Target, a PIN domain protein from Nitratifractor sp.: MKVFVDTNIFIDILLDRENFSKNAVLIYKLCENNMLDGYVAPITINNIYYICRKAKHIDDIKEYLADIANIFTVAIMDSNSVRKANKYNINDYEDALQYAIAIQSNCEILITRNTKDFKQLSKIKVLTPEDFLALL

Starting design, a 72-residue minibinder: SPKRRLSEAEREALKRKQLRAFRPVLKLAERKLKESKESGDGKFTDKDFWDMIDAFLKLMPEQMEEAERAAQ

The site was a largely helical, nonpolar patch (target V25, L26, L30, M35, L36, L133 and L136) with polar neighbours (target K22, K29, N33, N34 and E108). Two binder helices lay against it. Every structure and binding outcome here was computed, not measured. Each mutant was made from the incumbent, the best design so far, and residues belong to the binder unless marked as the target's.

## Mutant 1

Introduced into the starting design, E12V+F49D+M60F produced a large loss in predicted binding. E12 had hydrogen-bonded to the backbone of target M1, while F49 and M60 had rested on target K22 and M35, respectively. The mutant could not be placed reliably, and no single mutation could be blamed.

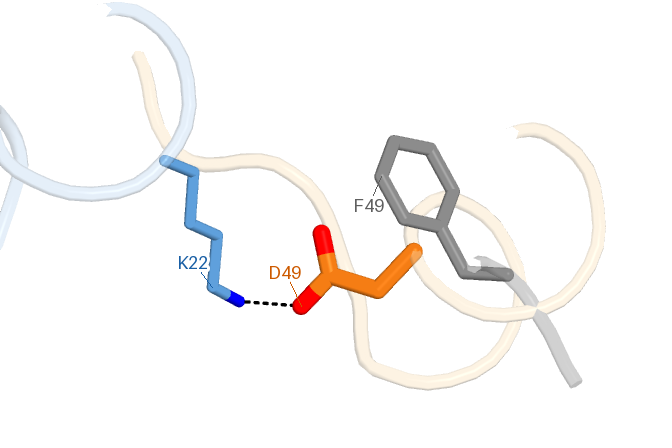
F49D beside target K22, with the old side chain gray, the new one orange and target residues blue. The close-ups each come from a single predicted structure, whose polar contacts are dashed; a bond that most other predictions lack is treated as absent in the text.

## Mutant 2

M64R versus the incumbent was a tie in predicted binding. Neither side chain at this helix 2 position held a steady target contact. Elsewhere, K15 lost its hydrogen bond to target N34 and L57 left target M35, at no evident cost.

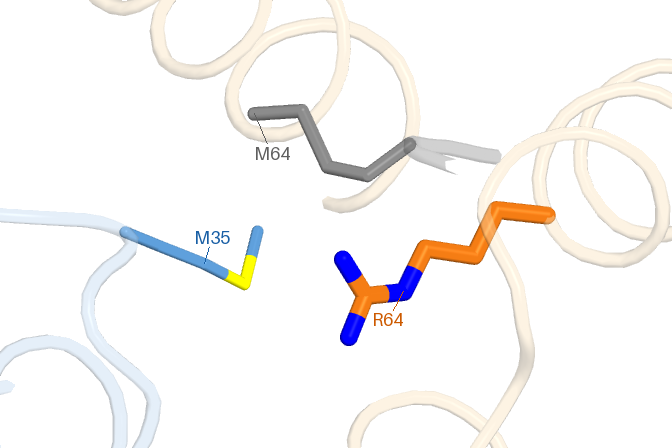
M64R near target M35.

## Mutant 3

The consequence of L57G for predicted complex formation was a loss. From helix 2, leucine had packed against target K29, N33 and M35, whereas glycine only grazed the latter two. Glycine probably cost both nonpolar surface and helix stability.

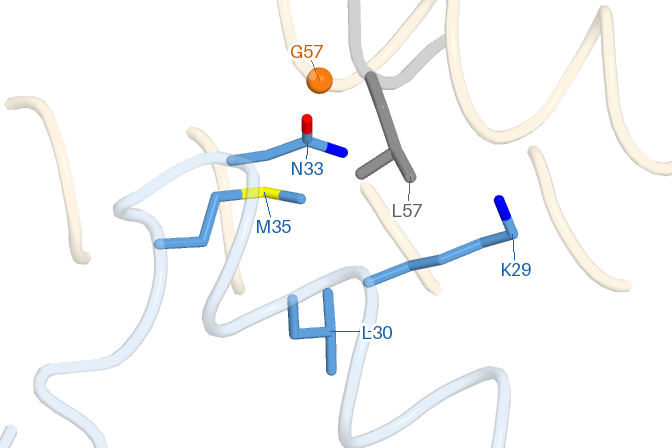
L57G with target K29, L30, N33 and M35.

## Mutant 4

With I53Y, recognition of the target was predicted to deteriorate sharply. I53, on helix 2, had sat against target L26, and no dependable complex emerged with tyrosine. The larger, hydroxyl-bearing ring may not have fitted this nonpolar spot.

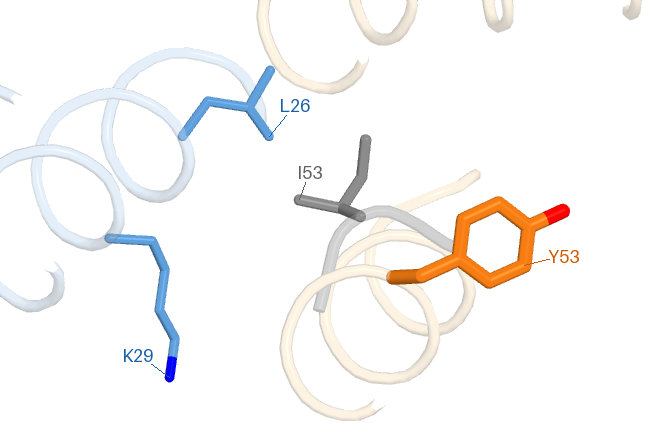
I53Y with target L26 and K29.

## Mutant 5

Compared with the incumbent, E12R+L19M+L57A showed a large loss of predicted affinity. M19 kept leucine's partners, target L30, M35, L36 and L136, but A57 reached only target N33, and R12 lost the bond to target M1. The salt bridge from R16 to target E108 also disappeared. Shrinking residue 57 plausibly contributed, as with glycine, though its share was not isolated.

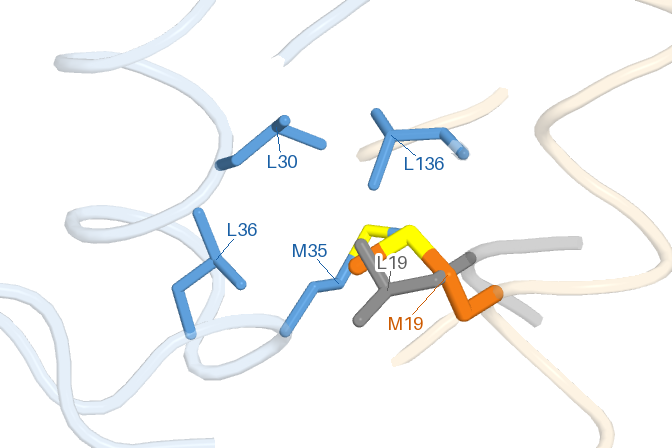
L19M among target L30, M35, L36 and L136.

## Mutant 6

I'd call K15N neutral for predicted binding. Asparagine preserved this helix 1 position's hydrogen bond to the backbone of target N34, while its packing shifted to target M35. Either hydrogen-bond donor apparently served.

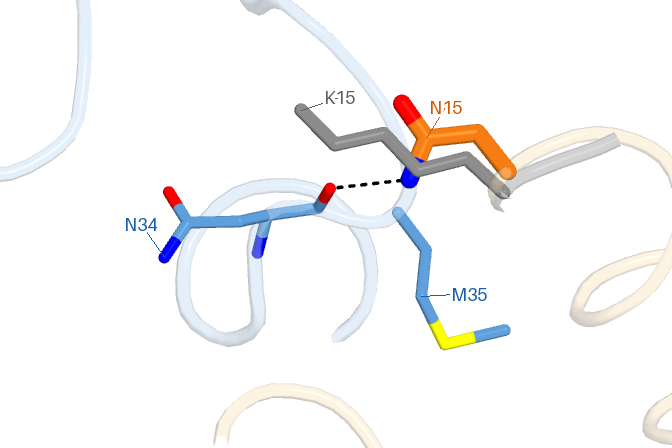
K15N with target N34 and M35.

## Mutant 7

Introduced into the incumbent, R23M+E30V+L57H produced a steep loss in predicted binding. R23 had hydrogen-bonded to the backbone of target A134, E30 had formed a salt bridge with target K22, and L57 had covered target K29, N33 and M35. Methionine and valine could not supply those polar interactions, but without a trustworthy pose the cause stayed open.

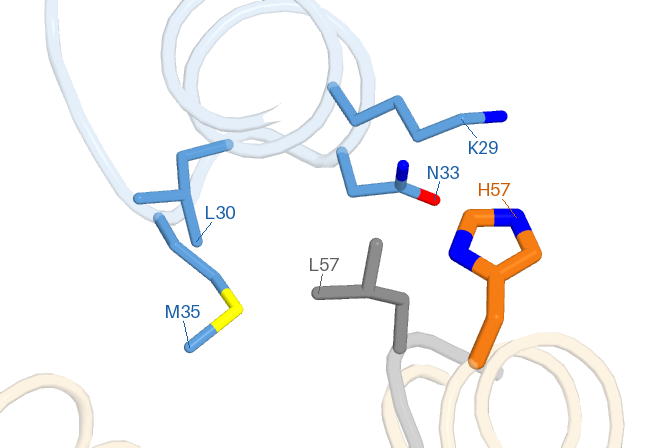
L57H with target K29, L30, N33 and M35.

## Mutant 8

R23F versus the incumbent gave the advantage in predicted binding to the incumbent. Phenylalanine, on helix 1, still touched target L136 but lost arginine's packing and backbone hydrogen bond with target A134. The end of the target chain seemed to favor a hydrogen-bonding partner.

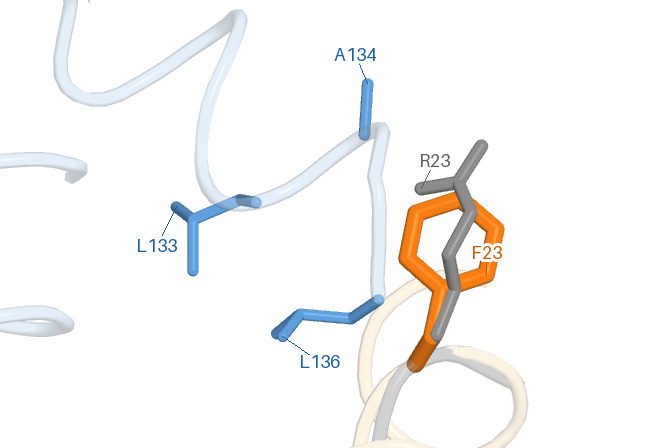
R23F with target L133, A134 and L136.

## Mutant 9

For M60S, the consequence for predicted complex formation was a gain. Methionine had leaned from helix 2 onto target M35, whereas serine made no lasting contact. Q18 now packed against target M35, and K15 lost its bond to target N34. A smaller residue may have let the helices settle differently, though the contacts did not clearly explain the gain. M60S was carried forward.

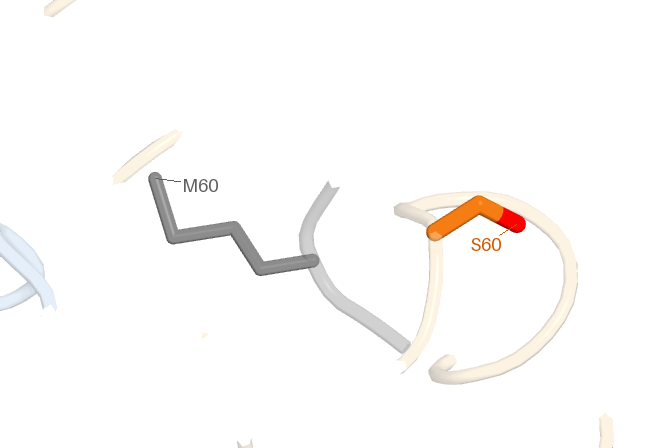
M60S, with no target residue near enough to draw.

## Mutant 10

With E12L+L26I+F49Y added to the new incumbent, recognition was predicted to deteriorate severely. E12 had bonded to target M1, despite lying near the like charges of target D37 and E108. Binder L26 had met target L26 and L133, and F49 had met target K22. Two of the swaps were chemically conservative, yet the model found no convincing arrangement, leaving the cause unresolved.

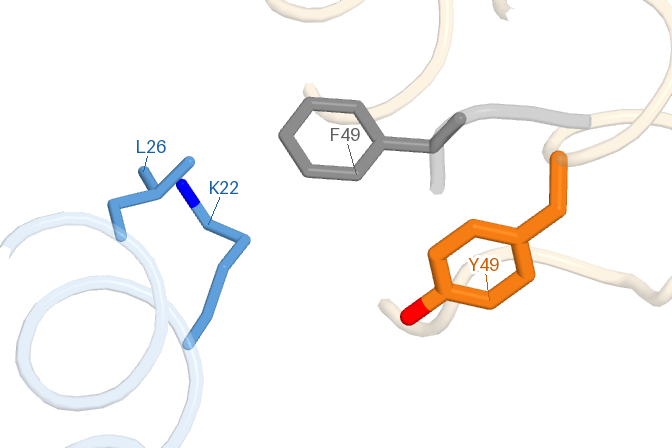
F49Y with target K22 and L26.

## Mutant 11

Compared with the incumbent, F22H+E30N+I53T showed much lower predicted affinity. F22 had covered target L30 and L136, E30 had paired with target K22, and I53 had touched target L26. The mutant's placement was uncertain, but making two nonpolar contacts more polar while removing a salt bridge probably undermined the interface.

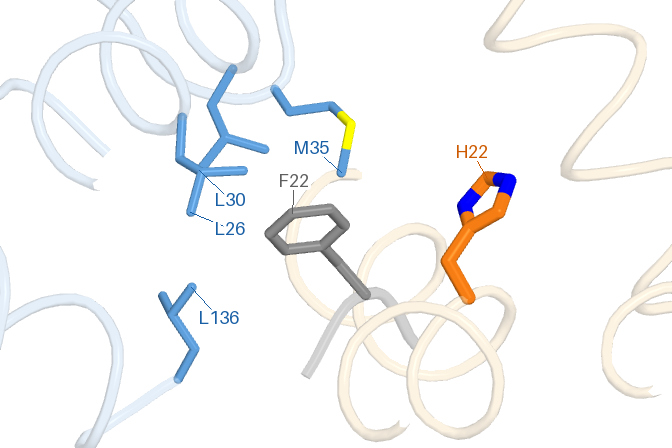
F22H with target L26, L30, M35 and L136.

## Mutant 12

I'd call K32R neutral for modelled binding. The swap conserved positive charge at a helix 1 position where neither residue consistently engaged the target.

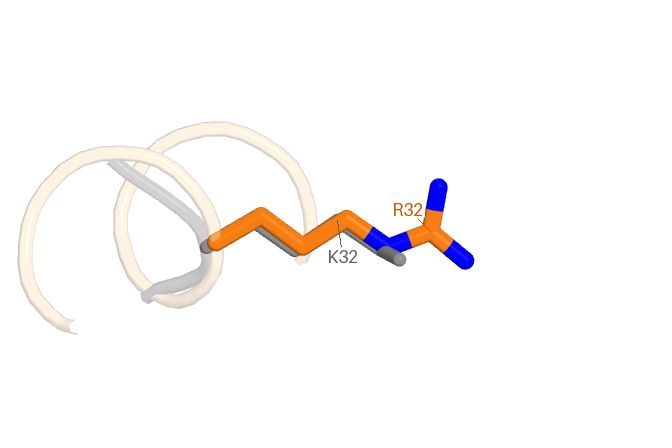
K32R, with no target residue within drawing range.

## Mutant 13

Introduced alone into the incumbent, L57H produced a large loss in predicted binding. Leucine's fit against target K29, N33 and M35 gave way to a complex that could not be modelled with confidence. Together with L57G, this suggested a need for aliphatic bulk, which a polar ring could not replace.

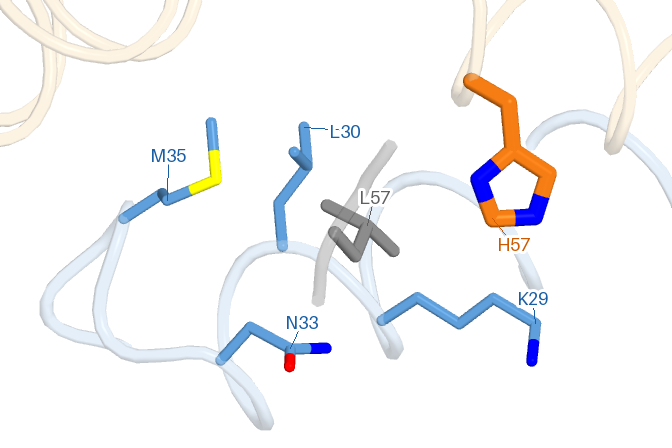
L57H beside target K29, L30, N33 and M35.

## Mutant 14

R23H versus the incumbent ended level in predicted binding. Arginine had hydrogen-bonded to the backbone of target A134 and L136, and histidine did so at target L133 and L136. Set beside R23F, this implied that a ring was acceptable if it could hydrogen-bond. The incumbent kept R23.

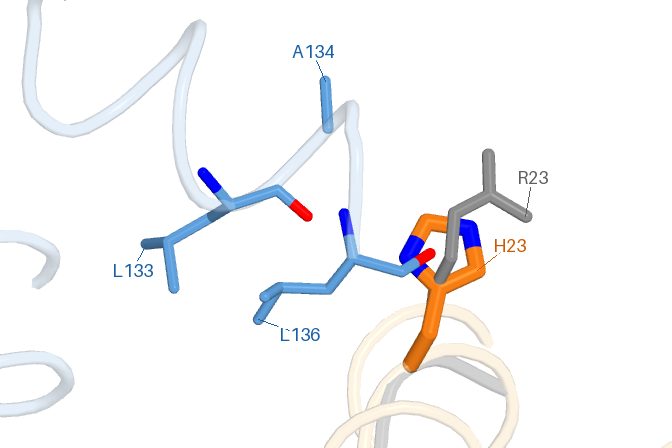
R23H with target L133, A134 and L136.

## Mutant 15

The consequence of R4G+P61V+M64R was a gain in predicted complex formation. On helix 2, P61 had made no steady contact and M64 had only brushed target M35. Now V61 packed against target N33 and R64 hydrogen-bonded to its backbone, while loop residue 4 stayed off the interface. K15 regained its bond to target N34, R16 met target M1, and S60 met target M35.

M64R alone had been neutral in the starting design, so replacing proline may have regularized the helix and brought arginine within reach, although no mutation could take sole credit. All three were carried forward.

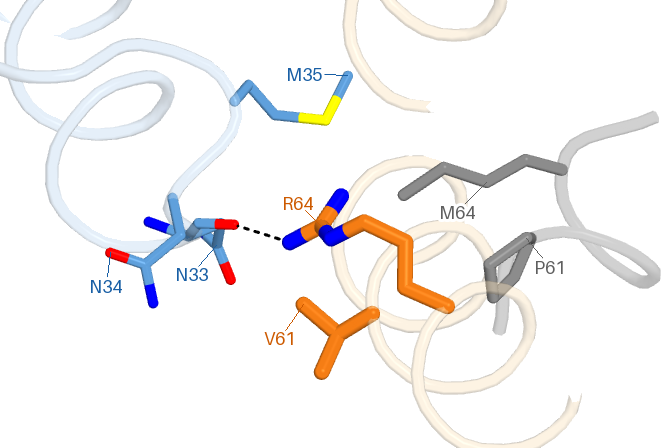
P61V and M64R with target N33, N34 and M35.

## Mutant 16

With L14M+K15R+R16M, recognition was predicted to continue essentially unaltered. On helix 1, residue 14 remained out of contact, R15 lost lysine's bond to target N34, and M16 still touched target M1 but gave up the salt bridge to target E108. Those polar contacts appeared dispensable in this combination, and the incumbent stayed.

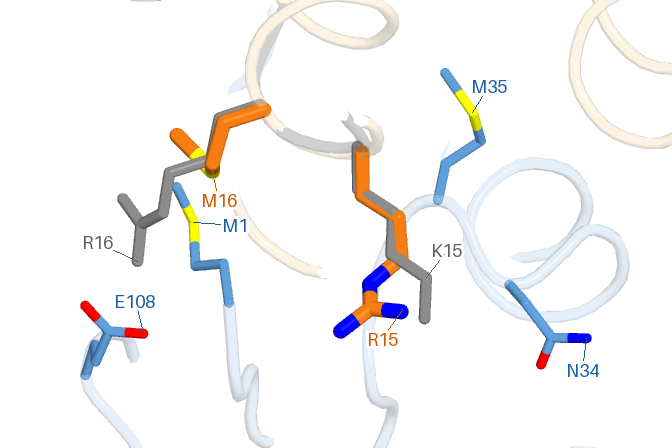
K15R and R16M with target M1, N34, M35 and E108.

## Mutant 17

Compared with the incumbent, L19Y showed a large loss of predicted affinity. Leucine had nestled against target M35, L36 and L136, whereas tyrosine touched target M1 and L136. R16 lost its contacts with target M1 and E108, and binder L26 left target L133. The ring was probably too bulky for this nonpolar hollow and displaced helix 1.

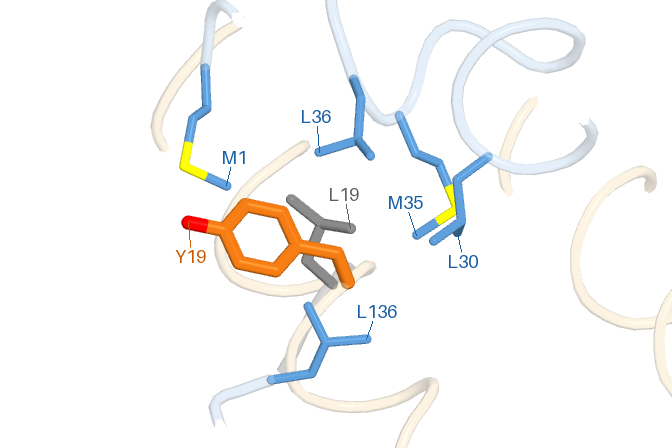
L19Y with target M1, L30, M35, L36 and L136.

## What this target wants

The best design was mutant 15, carrying R4G+M60S+P61V+M64R, with far better predicted binding than the start: SPKGRLSEAEREALKRKQLRAFRPVLKLAERKLKESKESGDGKFTDKDFWDMIDAFLKLSVEQREEAERAAQ

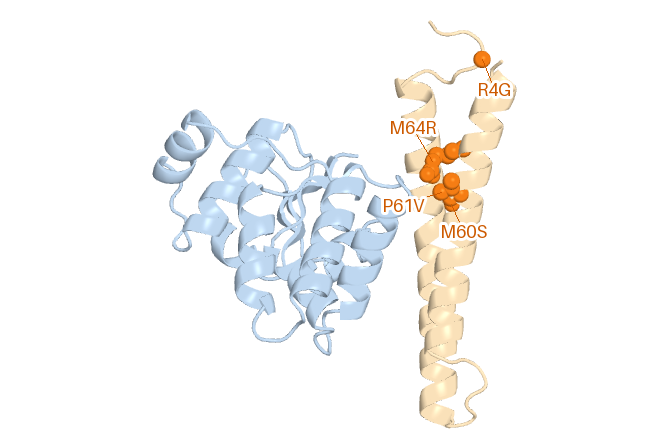
The final complex, with the target pale blue, the binder pale orange and side chains that differ from the start as orange spheres.

The predictions favored a closely fitted nonpolar face: L19, F22 and L26 on helix 1, and F49, W50, I53 and L57 on helix 2. Single mutations made the clearest case for medium-sized aliphatic side chains at 19, 53 and 57. The acids E30 and D54 paired with target K22 and K29, though E30 was never changed alone, and W50 and D54 went untested.

At the edges, the predictions favored a hydrogen-bond donor at 23, either arginine or histidine, and a small serine at 60. They also favored the combination that set V61 and R64 against target N33, while positions 14, 15, 16 and 32 tolerated the changes tried. What they disfavored was tyrosine at 19 or 53, glycine or histidine at 57, and phenylalanine at 23.